A binding site made of helices, where aliphatic side chains lie among acidic and basic ones, poses a chemical problem: an antibody must cover the greasy surface without stranding charged groups away from water. Stage V sporulation protein T from Tissierella presented such a site to the antibody Fv followed here. All structures were predicted, and every change in binding was calculated from them rather than measured.

Target sequence: MEHTGIVRRIDELGRVVIPKEIRRTLRIREGDPLEVSTNSKDGTVTLKKYHTEKVFDFEDEELEEIIAALKERIKDRDIIIRQHDLTESSQITEDEILKYKQSRYLCRTIINKINEIVERGVNNVD

Starting Fv: VH: QVELVQSGAEVKKPGESLKISCKGSGYRFSLYIIGWVRQAPGKGLEWMGEILLVNSGTEYSPSFQGQVTISADKSISTAYLQWSSLKASDTAMYYCARDNLDGTSYPYWGQGTLVTVSS VL: DIALTQPASVSGSPGQSITISCTGTSSDVIGMGAISWYQQHPGKAPKLMIYEVSKRASGVSNRFSGSKSGNTASLTISGLQAEDEADYYCSSYDGATGITVFGGGTKLTVL

This is the structural model for those sequences.
């Protein structure tokens, strides 16, 4: 806990200003949600950055277009990499193959992240 | 929770048609692939094919191409496996499974539908 | 014509480590494929254990590990337990064709 020596008055609406320097240091911006907690033993109020769950605001058809594009890119990489592995006379350098492999991995990673977010959002279906 | 519920066991005669179902819940059904896997009594798993639900795009194992039809009805979150004329050799357990969005593995499986074809 | 070959059976005693192999018809079946491993107990649906060669599925014990070398993928089970007795299948997804293939399966017996 760092003591700042800063004192602020609560106003008639129950508001208190977080000093600008503290907001900059903690990267708290206008509109950011803060979690309010209390410690009744010592009478403290703690404000922490509130982490919202990631949410996609895409329709199923829009997500399908994104996923389809990523899958097609993976397929294109798979074809190129397979041709290189099967032929001695490949025109593609080992450095270029590495870039294709990394691109394929990134596309799969993006799809996996989309899946995690989509599945997390569905758990709250009413 | 992701759940795949398959239609009940079937007892059929050779030459009859059959359509079995796999109903998904707890996820955005149209985004995923449903695969169909056969397991004959005492035998291993055989991949039959799959369907991408959003566009009804299908892929079939060469071993099953032309022998079954895979389809779906997105409005009721259901995939289907269909035979026009059953053979005794179609006696097996049939599983549906949902992919991990990229088509490479099946983390979720239905309970299976036992199809028995005998005269 | 992609095929995956597994030994028909393997056995081990409780506490031992065992390895189940999965060999493709060519090096690109294993080397290029997205390799998965499934466990199946009698009368039950398969359960995904390992995907993308070496990643454990959610809720799978760290006693299960996957690897590949050349034309062979391997599933290793350490600290063998009675409940590990099951059939195990490898699977390869070919991104160029969209085709999935299962191996013939391996029966693991815990002595």
């Amino acid at each position: 806990m760092e003591h700042t020596g800063i004192v602020r008055r609560i106003d008639e609406l129950g508001r208190v200003v977080i000093p600008k320097e503290i907001r900059r240091t903690l990267r708290i911006r206008e509109g950011d949600p803060l979690e309010v907690s209390t410690n009744s033993k010592d009478g403290t109020v703690t404000l922490k950055k509130y982490h919202t769950e990631k949410v996609f605001d895409f329709e199923d058809e829009e997500l399908e277009e994104i996923i389809a594009a990523l899958k097609e890119r993976i397929k294109d990489r798979d074809i190129i990499i397979r041709q290189h592995d099967l032929t001695e006379s490949s025109q593609i350098t080992e450095d270029e193959i590495l870039k294709y492999k990394q691109s394929r991995y990134l596309c799969r990673t993006i799809i996996n992240k989309i899946n995690e977010i989509v599945e997390r959002g569905v758990n709250n279906v009413d | 929770q992701v759940e795949l519920v398959q239609s009940g066991a079937e007892v059929k005669k050779p030459g009859e048609s059959l359509k079995i179902s796999c109903k998904g819940s707890g996820y955005r059904f149209s985004l995923y692939i449903i695969g169909w896997v056969r397991q004959a009594p005492g035998k291993g798993l055989e991949w039959m094919g799959e369907i991408l639900l959003v566009n009804s795009g299908t892929e079939y194992s060469p071993s099953f191409q032309g022998q079954v039809t895979i389809s779906a009805d997105k409005s009721i979150s259901t995939a289907y496996l269909q035979w026009s004329s059953l053979k005794a050799s179609d006696t097996a357990m049939y599983y549906c499974a949902r992919d991990n969005l990229d088509g490479t593995s099946y983390p979720y499986w239905g309970q299976g539908t036992l199809v028995t074809v005998s005269s | 014509d992609i095929a995956l070959t597994q030994p028909a059976s393997v056995s081990g005693s409780p506490g031992q480590s065992i390895t189940i192999s999965c060999t493709g018809t060519s090096s690109d079946v294993i080397g290029m494929g997205a390799i998965s491993w499934y466990q199946q107990h009698p009368g039950k649906a398969p359960k995904l254990m390992i995907y993308e060669v070496s990643k454990r599925a959610s809720g799978v014990s760290n006693r299960f590990s996957g690897s590949k070398s050349g034309n062979t993928a391997s599933l290793t089970i350490s600290g063998l337990q009675a409940e590990d007795e099951a059939d195990y299948y490898c699977s390869s997804y070919d991104g160029a064709t969209g085709i999935t293939v299962f191996g013939g399966g391996t029966k693991l017996t815990v002595l």

The prefixes H: and L: mark the heavy and light chains, each numbered sequentially, and unprefixed residues belong to the target. Each candidate was compared with the parent, the best design up to that point.

The L:A34Y candidate was more likely to bind than the starting Fv, by the model. In CDR-L1, alanine had made no steady contact, whereas tyrosine reached Arg108, plausibly because a broad ring can lie along an arginine side chain. H:Ser30 and H:Leu31 also gained contacts with Glu64, although a salt bridge from L:Asp28 to Arg82 was among the losses. This candidate became the parent.

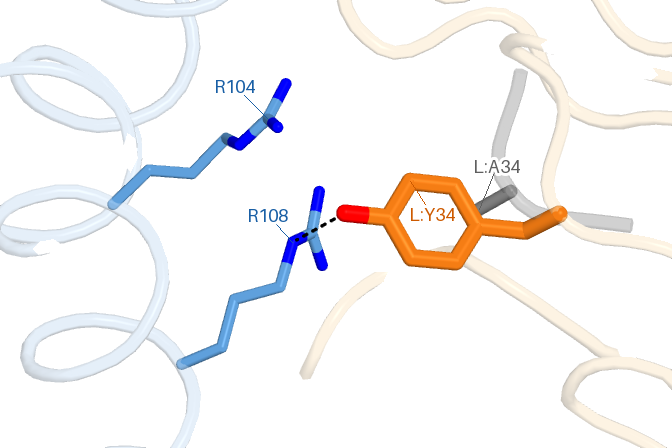
L:A34Y is shown near Arg104 and Arg108, with the old side chain gray, the new one orange and target residues blue. The close-ups each come from a single predicted structure, whose polar contacts are dashed; the discussion ignores those that don't recur across predictions.

The calculation strongly disfavored L:A96K. This CDR-L3 alanine had rested against Asp78 and Ile79, and with lysine no reliable complex emerged. Despite the nearby acid, a long cationic side chain may have been too much for a spot that suited a methyl group.

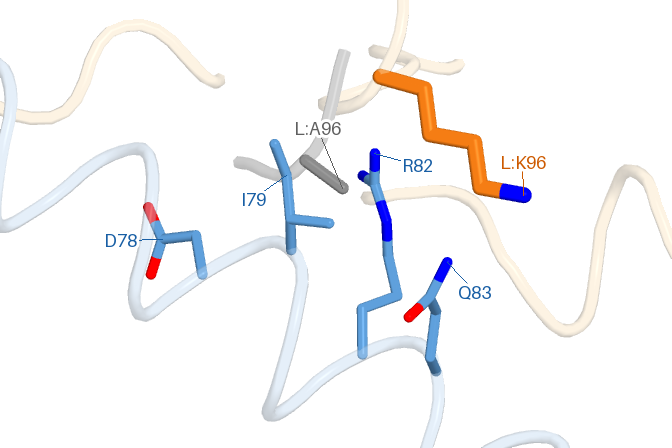
L:A96K is shown with Asp78, Ile79, Arg82 and Gln83.

H:G57K, in CDR-H2, was favored by the calculation and carried forward. Glycine had no consistent target contact, and the lysine lay close to Lys75. Like charges ordinarily repel, so the contacts did not explain the improvement.

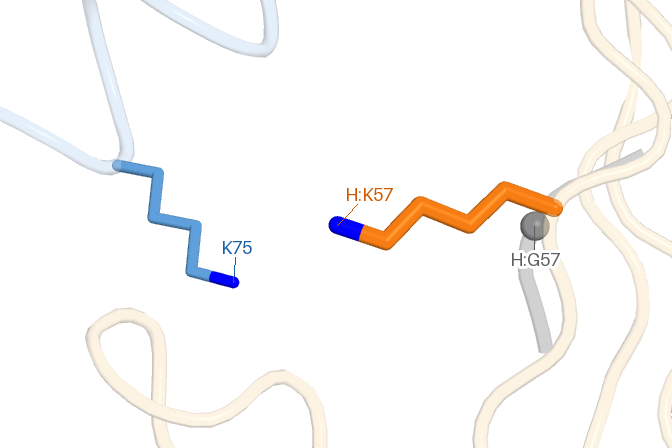
H:G57K is shown beside Lys75.

With H:G103Y, the model rated the Fv far less likely to bind. The CDR-H3 glycine had only grazed Lys71, and the tyrosine candidate could not be placed with confidence. The loop may have lacked room for a ring, or needed a backbone shape that glycine adopts easily.

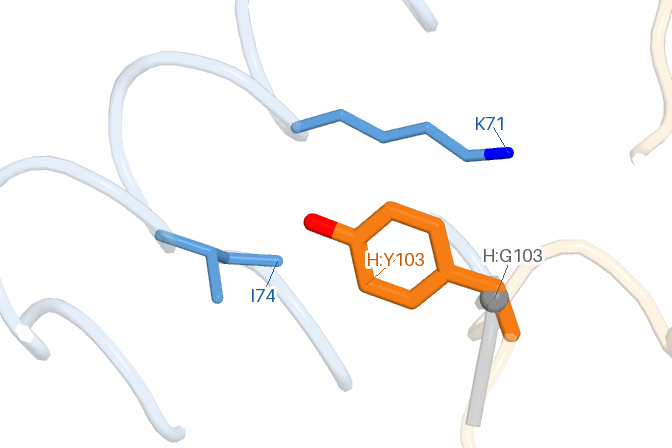
H:G103Y is shown with Lys71 and Ile74.

H:L31P was heavily disfavored in the calculation. From CDR-H1, leucine had spanned Leu63, Glu64, Ile67 and Val118, of which proline retained only Leu63. Contacts shifted elsewhere too, but the likely cost was lost hydrophobic coverage, perhaps compounded by proline's constraint on the backbone.

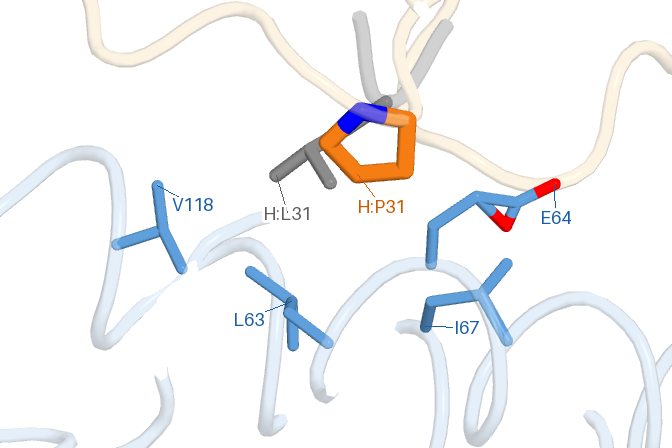
H:L31P is shown among Leu63, Glu64, Ile67 and Val118.

The H:D99N candidate was much less likely to bind, by the model. Aspartate at this CDR-H3 position had scarcely met Lys71, yet its neutral counterpart gave no dependable binding arrangement. Because the two are similar in size, the charge may have mattered, either by attracting Lys71 or by organizing the loop.

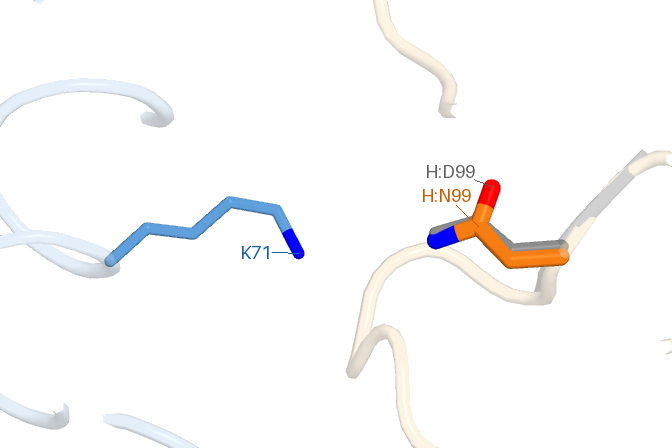
H:D99N is shown near Lys71.

The calculation favored H:L52T, which joined L:A34Y and H:G57K in the parent. Leucine in CDR-H2 had leaned against Lys71, while the smaller threonine only brushed it, and elsewhere L:Tyr34 gained a hydrogen bond to Arg108. That bond, or reduced crowding around the lysine, could have outweighed the lost packing.

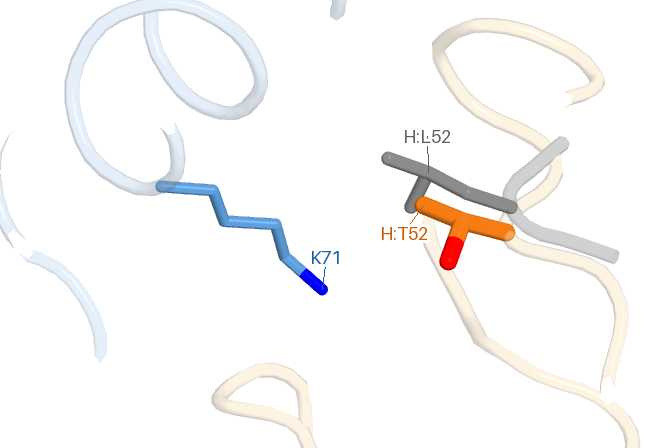
H:L52T is shown beside Lys71.

H:L101A made binding far less likely in the model. This CDR-H3 leucine had nestled against Ile67, Ile111, Ile114 and Asn115. Alanine kept the Asn115 contact and a backbone hydrogen bond to Lys71 but no longer reached the isoleucines, presumably leaving a hydrophobic hollow unfilled. Losses also included the H:Tyr32 hydrogen bond to Asn115 and the H:Arg98 salt bridge to Glu119, and new contacts elsewhere did not compensate.

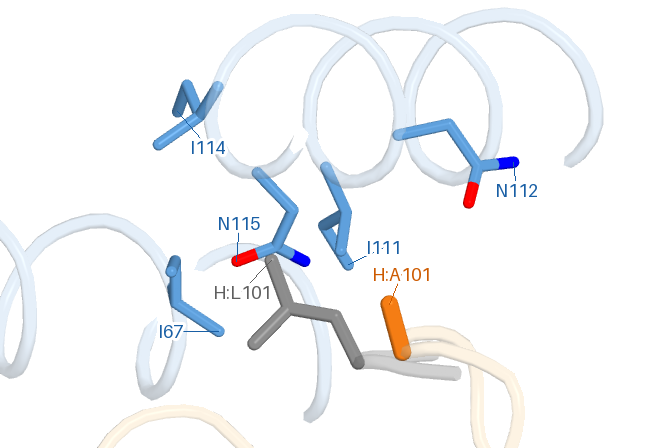
H:L101A is shown with Ile67, Ile111, Asn112, Ile114 and Asn115.

H:Y32L was strongly disfavored by the calculation. The CDR-H1 tyrosine had both lain against Asn115 and hydrogen-bonded to it, and with leucine the complex could not be reliably predicted. Leucine offers neither a flat ring nor a hydroxyl, so hydrophobicity alone was apparently insufficient.

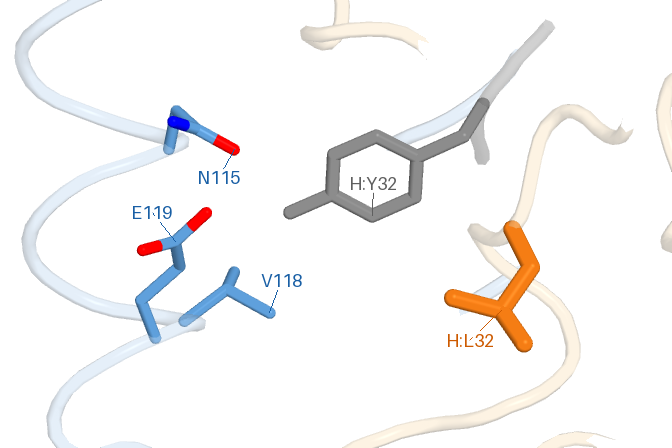
H:Y32L is shown with Asn115, Val118 and Glu119.

L:M32Y left the Fv about as likely to bind as before, by the model, and was not kept. Methionine in CDR-L1 had touched Ile81, Arg82 and Asp85. Tyrosine preserved the Arg82 and Asp85 contacts, while the backbone hydrogen bond from H:Asp102 to Arg108 disappeared. The position seemed to tolerate either bulky side chain.

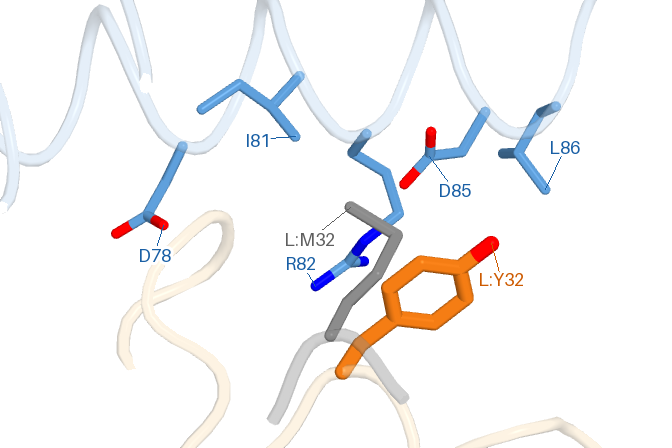
L:M32Y is shown with Asp78, Ile81, Arg82, Asp85 and Leu86.

The model judged H:V54R much less likely to bind. Valine in CDR-H2 had fitted against Glu64, Ile67 and Ala68. Arginine added a salt bridge to Glu65 but lost touch with Ile67, as did H:Leu31. An ion pair must compete with water, and this one probably could not repay the loss of nonpolar packing.

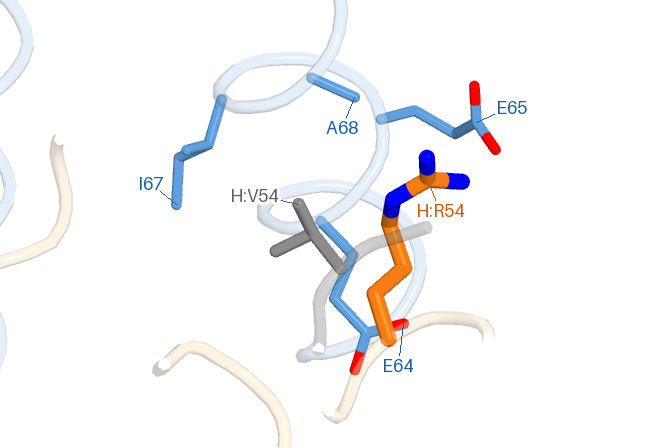
H:V54R is shown with Glu64, Glu65, Ile67 and Ala68.

The calculation disfavored H:T104D by a wide margin. Threonine in CDR-H3 had made only glancing contact with Arg108, whereas aspartate formed a salt bridge to it, as did L:Glu52. However, Arg108 lost its hydrogen bonds to L:Tyr34 and the H:Asp102 backbone, suggesting that the added charge displaced a better arrangement.

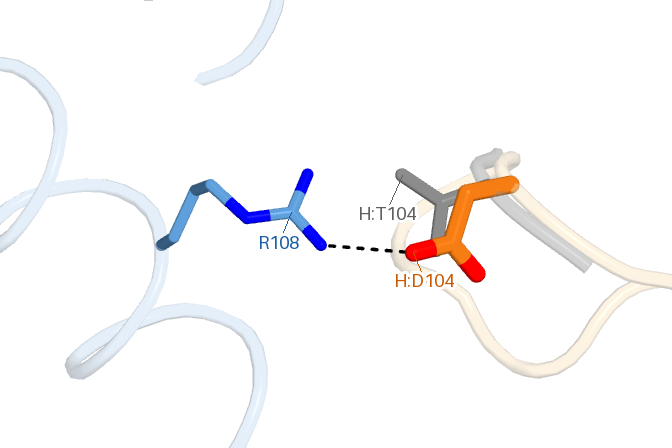
H:T104D is shown beside Arg108.

A candidate carrying H:L101E was far less likely to bind, according to the model. Where leucine had covered Ile67, Ile111 and Ile114, glutamate yielded no trustworthy complex. Burying a carboxylate among hydrocarbons is costly, and together with the alanine result this implied a need for both bulk and nonpolar character.

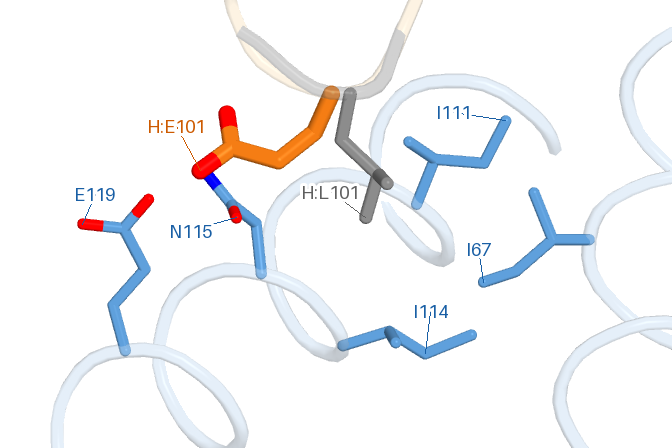
H:L101E is laid onto the parent's pose, with Ile67, Ile111, Ile114, Asn115 and Glu119 drawn.

H:Y32H was sharply disfavored by the calculation. Histidine still hydrogen-bonded to Asn115 but lacked tyrosine's packing against it. The H:Asn100 backbone also lost its bond to Asn115, and H:Leu101 its contact with Ile114. Taken with the leucine result, this suggested that the position needed tyrosine's larger ring and polar group together.

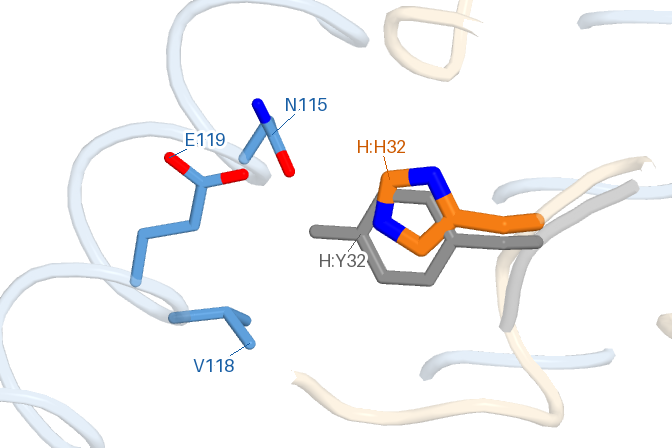
H:Y32H is shown with Asn115, Val118 and Glu119.

The best design overall combined L:A34Y, H:G57K and H:L52T. It was far more likely to bind than the starting Fv, by the model, although its interface was predicted with only moderate confidence.

Final Fv: VH: QVELVQSGAEVKKPGESLKISCKGSGYRFSLYIIGWVRQAPGKGLEWMGEITLVNSKTEYSPSFQGQVTISADKSISTAYLQWSSLKASDTAMYYCARDNLDGTSYPYWGQGTLVTVSS VL: DIALTQPASVSGSPGQSITISCTGTSSDVIGMGYISWYQQHPGKAPKLMIYEVSKRASGVSNRFSGSKSGNTASLTISGLQAEDEADYYCSSYDGATGITVFGGGTKLTVL

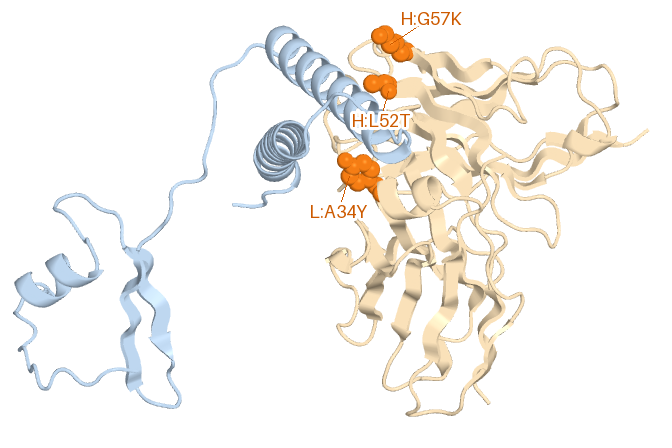
The final complex is shown with the target pale blue, the binder pale orange and side chains that differ from the start as orange spheres.

For this target, the predictions favored a nonpolar center, with H:Leu101 against Ile67, Ile111 and Ile114, and with H:Leu31 and H:Val54 also meeting Ile67. Around it they preferred tyrosines able to pack and hydrogen-bond at once, H:Tyr32 at Asn115 and L:Tyr34 at Arg108. Modelled salt bridges joined H:Arg28 to Asp60, H:Arg98 to Glu119, H:Asp102 to Arg108 and L:Asp94 to Arg82, though none was tested by direct substitution.

The predictions also favored keeping H:Gly103, H:Thr52 and L:Ala96 small and H:Asp99 acidic, and preferred H:Lys57 for reasons that remained unclear. They argued against shortening or charging the central aliphatic side chains, replacing H:Tyr32 with a residue offering only part of its chemistry, and adding salt bridges at the expense of existing packing or hydrogen bonds.